The target is a SPOR domain-containing protein from Brevundimonas, possibly one domain of it: PAREPARTAARAPAGRWAVQVGAFRDEKVANDWLTELNRRFRTQFAAAERNVQTAGDWYRSRFTGLTETGAKSACEALAERRVTCMVIGPD

The starting design is a minibinder of 86 residues: MSKKEELKELKKVFKEIYEEYKKNGKSEEAYQKLWWKKFGKVLSDISKKNPKQLKEAFKLMEKFEDAMDSDDEFEDFLKELDEEIQ

Predicted starting complex, target first:
């Protein structure tokens, strides 16, 4: 049998990118903000997961599971509406 | 705290952000820093004291976003907000 082509250890085009849209001292508002933005920007976040990342005393509101292009275009759409958005890579 | 008190604090935040935004030439970078600092705090305070007001706060923030293009629009926004606080 022929030697197989190199097995790609390259990541599948998986949604490992995210956006951070807020940071709060209260977990309820961090979650409620995600719910609000999911409503306002349904197209951009339809396939995303909502996640609150705890970092010290902060609750970071994040949409995860995005592609690189999806994260960047989501932040562009949010910026047009003056909503803060930071693209977060898989690192 | 009453609804009026939380909305008055939010109004102060809208004014602080808009004035600083203008002072920085309507810089998006300055706006994002103020957003993280100011809205993060005031919304957390509202959530702890009267969480049912969060939906109204988010609606006011959406109107604020649309009102930042000019002083006239911002003043109209503040007038509407004052009527709701009353």

The site on the target combines strand residues, including Gln20 to Phe24, with a helix bearing Val29, Trp33 and Arg40. One loop presents Arg25 and Asp26, and another presents Arg82 and Thr84. The binder's second helix meets the strand and both loops, while its third lies against the target helix and reaches Arg82.

All structures and outcomes here are computed predictions, not laboratory measurements. Each candidate is made from, and compared with, the best design so far, called the parent sequence.

## Candidate 1: K37A+K41E

With K37A+K41E, predicted binding is improved. Neither lysine, both in the binder's second helix, has a steady partner on the target. Ala37 finds none either, but Glu41 forms a salt bridge with target Arg25, and binder Gln32 gains a hydrogen bond to target Thr84. Charge pairing is a plausible cause, though this candidate cannot separate the swaps. Both enter the parent sequence.

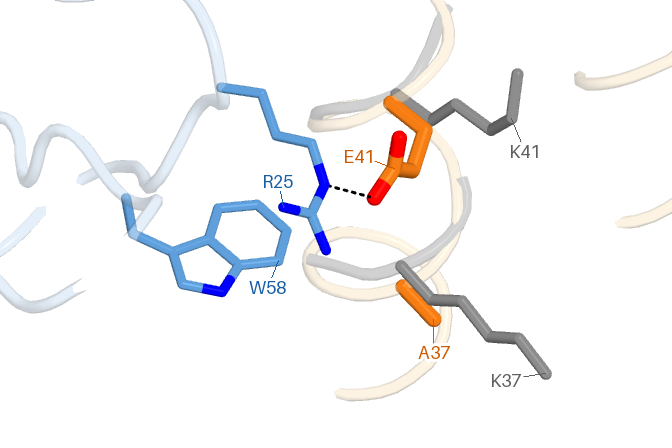
K41E and K37A with target Arg25 and Trp58; old side chains are gray, new ones orange and target residues blue. Throughout, dashed lines are the polar contacts of just the one model drawn; the text counts only contacts that most of the models share.

## Candidate 2: Q32W+S44Y

Q32W+S44Y makes the modelled interaction much weaker. In the parent sequence, Gln32 hydrogen-bonds to target Thr84, and Ser44 to the backbone of target Arg25. Large aromatic rings may not fit these polar contacts, but the candidate cannot be placed reliably on the target, so its own contacts are unknown.

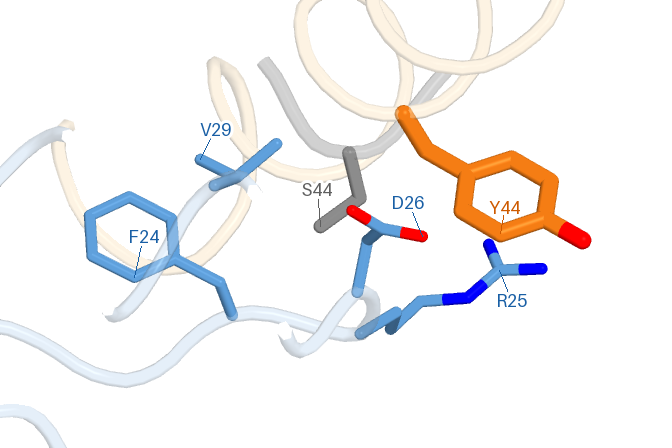
S44Y with target Phe24, Arg25, Asp26 and Val29.

## Candidate 3: K26I

K26I leaves predicted binding essentially unchanged. This binder loop position makes no lasting contact with the target as either residue. Small shifts occur elsewhere: binder Gln32, for example, trades its hydrogen bond to target Thr84 for one to the Cys85 backbone. The parent sequence stays as it is.

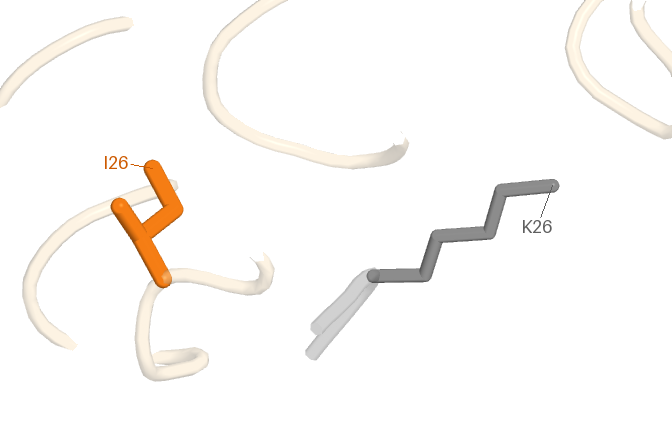
K26I, with the old binder laid onto the new pose and no target residue close enough to draw.

## Candidate 4: F39S+K48R

Computed binding goes down sharply with F39S+K48R. In the binder's second helix, Phe39 only grazes target Phe24, and serine loses even that. Lys48 rests against target Asp26, whereas arginine merely brushes that loop. Binder Gln32 and Trp36 both lose their hydrogen bonds to target Thr84, so the harm may be partly indirect, through the seating of the helix.

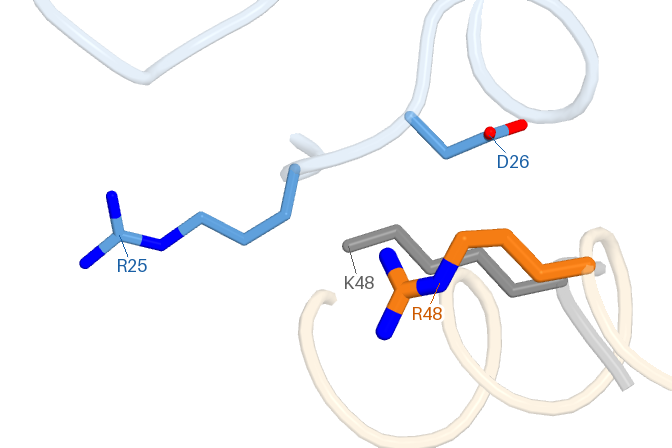
K48R beside target Arg25 and Asp26.

## Candidate 5: Q32S+K48Y

Q32S+K48Y greatly reduces predicted binding. Binder Ser32 scarcely reaches target Thr84, probably being too short to keep glutamine's hydrogen bond, and binder Trp36 loses its bond to the same threonine. Tyr48 gives up the lysine's contact with target Asp26 and removes a positive charge beside that acid. Either swap could be responsible.

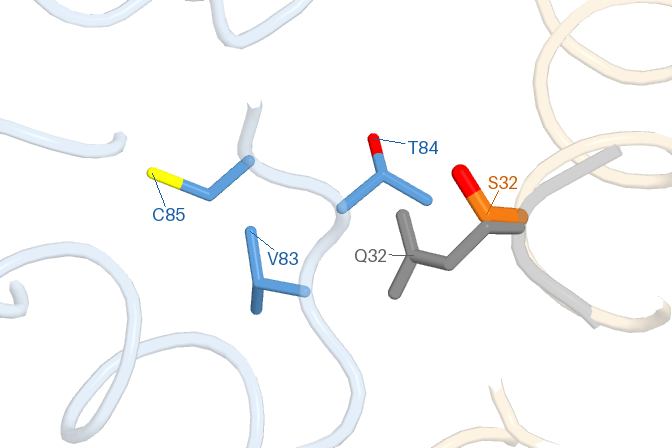
Q32S with target Val83, Thr84 and Cys85.

## Candidate 6: F58L+E62M

The modelled interaction gets far weaker with F58L+E62M, both in the binder's third helix. Leu58 keeps most of phenylalanine's partners but loses target Val29. Met62 lies against target Trp33, Glu36, Leu37 and Arg40, yet cannot replace glutamate's salt bridges to Arg40 and Arg81. The added packing apparently does not repay these losses.

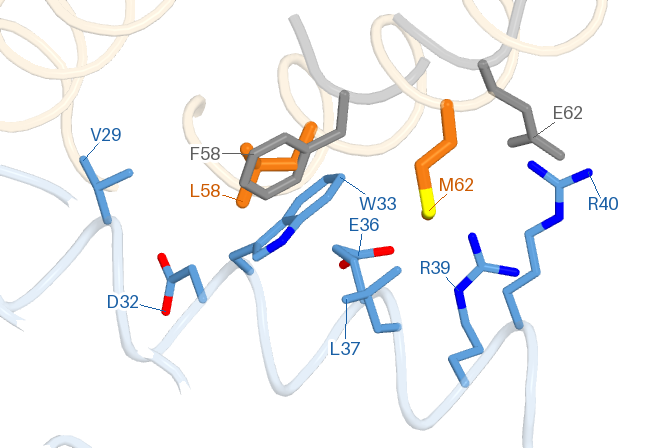
F58L and E62M with target residues including Val29, Trp33, Glu36 and Arg40.

## Candidate 7: W35E+D69V

After W35E+D69V, computed binding falls a long way. Binder Trp35 nestles against target Phe24, Trp33 and Thr84. Glutamate offers only a hydrogen bond to that threonine and abandons the aromatic pair. In a binder loop, Val69 forfeits the aspartate's salt bridge with target Arg82. With aromatic packing and an ion pair removed together, the cost cannot be divided here.

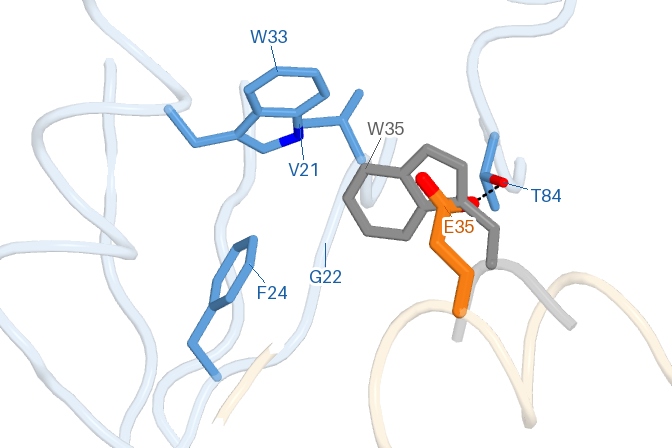
W35E with target Gly22, Phe24, Trp33 and Thr84.

## Candidate 8: Q32K+W35F

Predicted binding is much reduced by Q32K+W35F. Binder Lys32 still touches target Thr84, but without a hydrogen bond. Binder Phe35 retains target Trp33 while losing Phe24 and Thr84, which suggests that a single ring cannot span the surface covered by tryptophan. Both swaps may contribute.

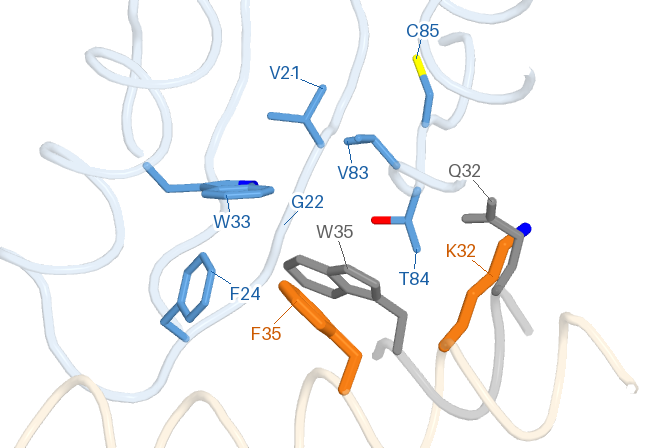
W35F and Q32K with target Phe24, Trp33, Thr84 and Cys85.

## Candidate 9: Y31I+S44V

Y31I+S44V weakens the modelled interaction severely. Each swap removes a hydroxyl group from the second helix and a hydrogen bond to the target backbone, at Arg82 for binder Tyr31 and at Arg25 for binder Ser44. Ile31 has no stable contact, while Val44 keeps only packing against target Arg25 and Asp26. The salt bridge from binder Glu41 also disappears.

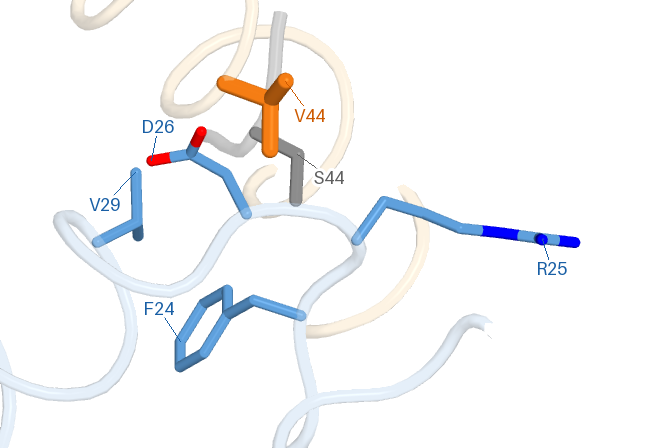
S44V with target Phe24, Arg25, Asp26 and Val29.

## Candidate 10: Q32I+E41K

With Q32I+E41K, computed binding goes down steeply. Binder Ile32 leans on target Thr84, but its side chain cannot hydrogen-bond. Restoring binder Lys41 breaks the salt bridge with target Arg25. Two polar links are thus lost at once, a likely source of the drop.

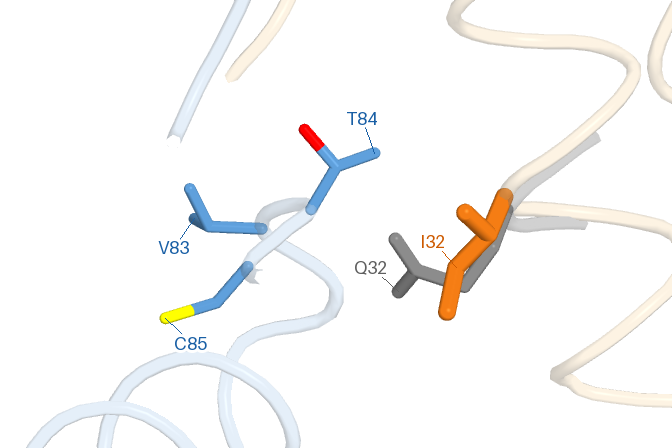
Q32I with target Val83, Thr84 and Cys85.

## Candidate 11: S44A

S44A alone greatly reduces predicted binding. Alanine lacks serine's hydroxyl, so the hydrogen bond to the backbone of target Arg25 goes, leaving faint contact with target Asp26 and Val29. Binder Lys48 also slips off that aspartate. Together with the tyrosine and valine candidates, this suggests that position 44 needs a side chain that is both small and able to hydrogen-bond.

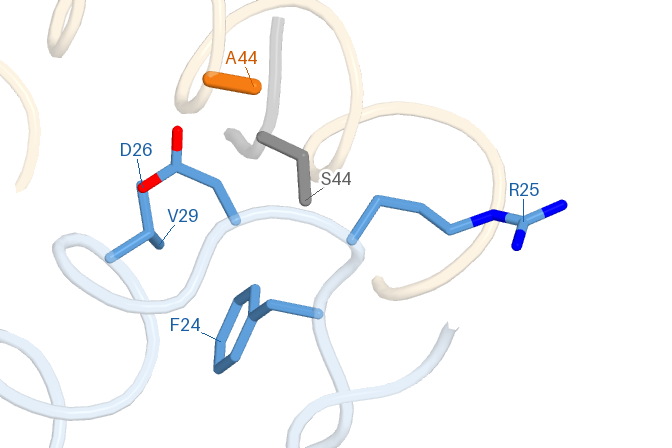
S44A with target Phe24, Arg25, Asp26 and Val29.

## Candidate 12: E65Y

The modelled interaction is far weaker with E65Y. From the binder's third helix, Glu65 forms a salt bridge with target Arg40 and a backbone hydrogen bond to target Arg82. Tyrosine removes the charge and adds bulk between these arginines. That is a reasonable explanation, but no dependable bound structure emerges to support it.

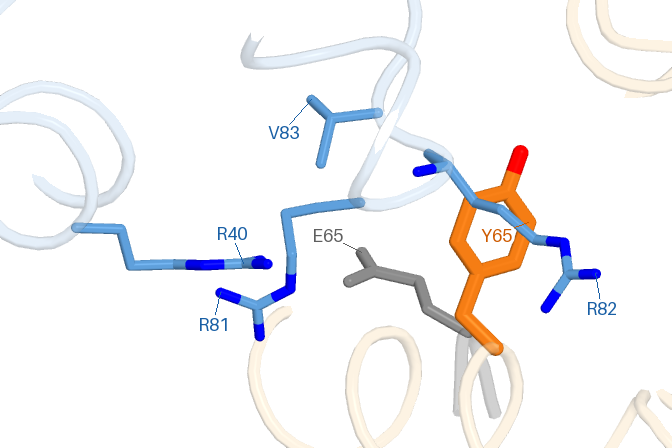
E65Y laid onto the earlier design's pose, with target Arg40, Arg81, Arg82 and Val83.

## Candidate 13: E41K

E41K reduces predicted binding. Binder Lys41 makes no steady contact, whereas glutamate pairs with target Arg25. Because Ala37 remains, this swap isolates position 41 and supports charge pairing as a source of the gain in candidate 1. The drop is smaller than in candidate 10, implying that Q32I carries its own cost there.

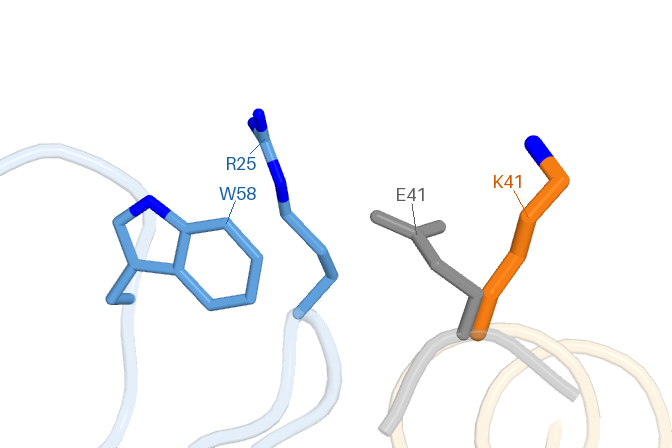
E41K with target Arg25 and Trp58.

## Candidate 14: K26I+W36E

Computed binding goes up with K26I+W36E. Binder Trp36 covers target Gln20, Gly22 and Ala23 and hydrogen-bonds to Thr84. Glutamate leaves the threonine, keeps the glycine and alanine contacts, and hydrogen-bonds to target Gln20, whose backbone now also bonds to binder Gln32. A slimmer polar side chain may suit this stretch of strand better.

Binder Ile26 still has no steady target contact, and K26I alone is neutral, so W36E is the probable contributor. Both swaps join the parent sequence.

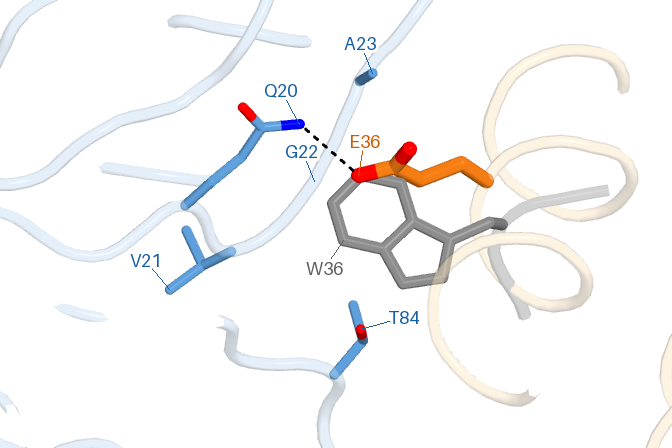
W36E with target Gln20, Gly22, Ala23 and Thr84.

## Candidate 15: D69V

D69V makes the modelled interaction stronger. The local contacts do not explain this, since binder Val69 loses the salt bridge with target Arg82 and hardly meets it. Elsewhere, binder Gly40 gains a backbone-to-backbone hydrogen bond with target Arg25, and binder Glu65 gains contact with target Val83 while losing a salt bridge to Arg81. The binder may settle slightly differently.

The swap is carried forward. It also points to W35E as the likely liability in candidate 7, although the parent sequence differs.

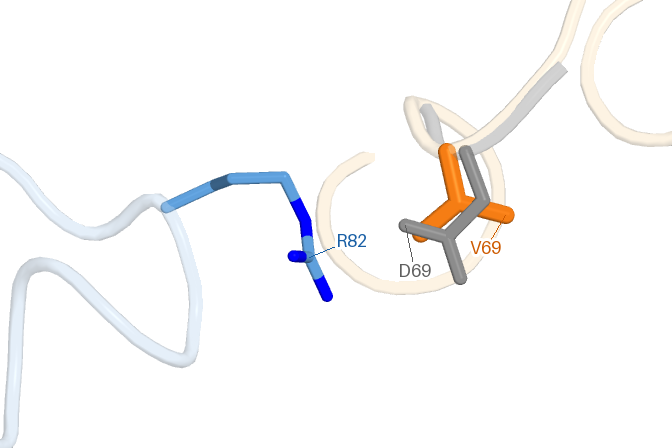
D69V beside target Arg82.

## Candidate 16: W35H+E62K

Predicted binding is sharply reduced with W35H+E62K. Binder His35 keeps only target Thr84, losing tryptophan's contacts with Gly22, Phe24 and Trp33. Binder Lys62 still lies against target Arg40, but a like charge replaces the salt bridge. The bonds from binder Gln32 and Gly40 to the backbone of target Gln20 and Arg25 vanish too. Either swap could account for the decline, and neither is kept.

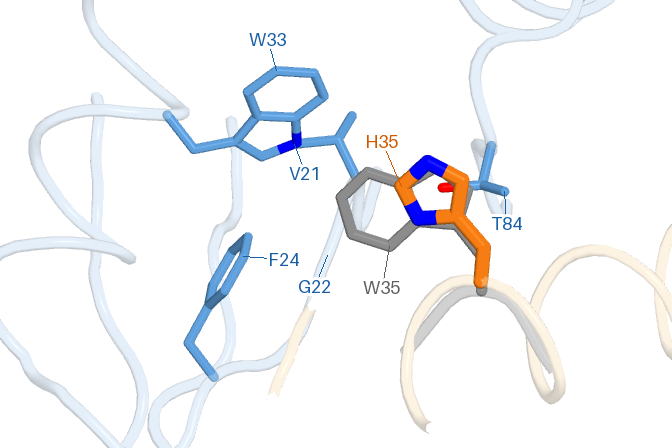
W35H with target Gly22, Phe24, Trp33 and Thr84.

## The resulting design

Candidate 15 is the best overall, carrying K26I+W36E+K37A+K41E+D69V, with predicted binding far above that of the starting design and a confidently modelled interface.

Its sequence is: MSKKEELKELKKVFKEIYEEYKKNGISEEAYQKLWEAKFGEVLSDISKKNPKQLKEAFKLMEKFEDAMVSDDEFEDFLKELDEEIQ

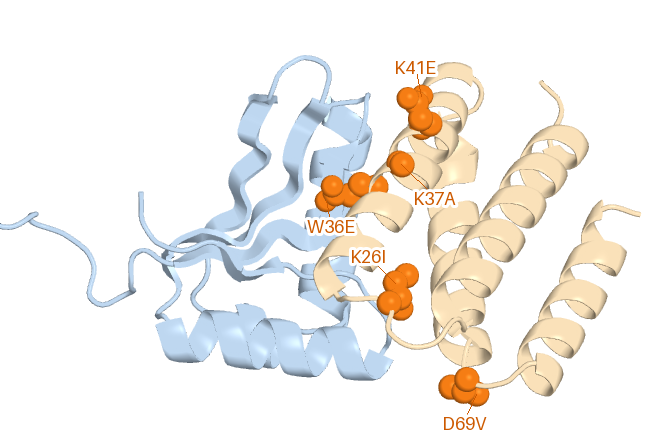
The final complex, with the target pale blue, the binder pale orange and side chains that differ from the start as orange spheres.

## What the predictions favor

The predictions favor a hydrophobic center on target Phe24 and Trp33, supplied by binder Trp35 alongside Leu43, Phe58 and Met61. Every candidate that replaces Trp35 fares much worse, though each carries a second swap.

Around that center, they favor hydrogen bonds to the target backbone: from binder Ser44 to target Arg25 and Asp26, from binder Gln32 to target Gln20 and Cys85, and from binder Tyr31 to target Arg82. The evidence is most direct for the serine. Glutamate appears preferable to tryptophan at binder position 36, facing target Gln20.

Acidic side chains are favored at binder position 41, opposite target Arg25, and at positions 62 and 65, opposite target Arg40. Not every salt bridge helps, since valine is preferred to aspartate at binder position 69. On these predictions, the changes to avoid are a smaller side chain at binder position 35, loss of the hydrogen-bonding groups at 31, 32 or 44, and removal or reversal of the negative charges facing target Arg25 and Arg40.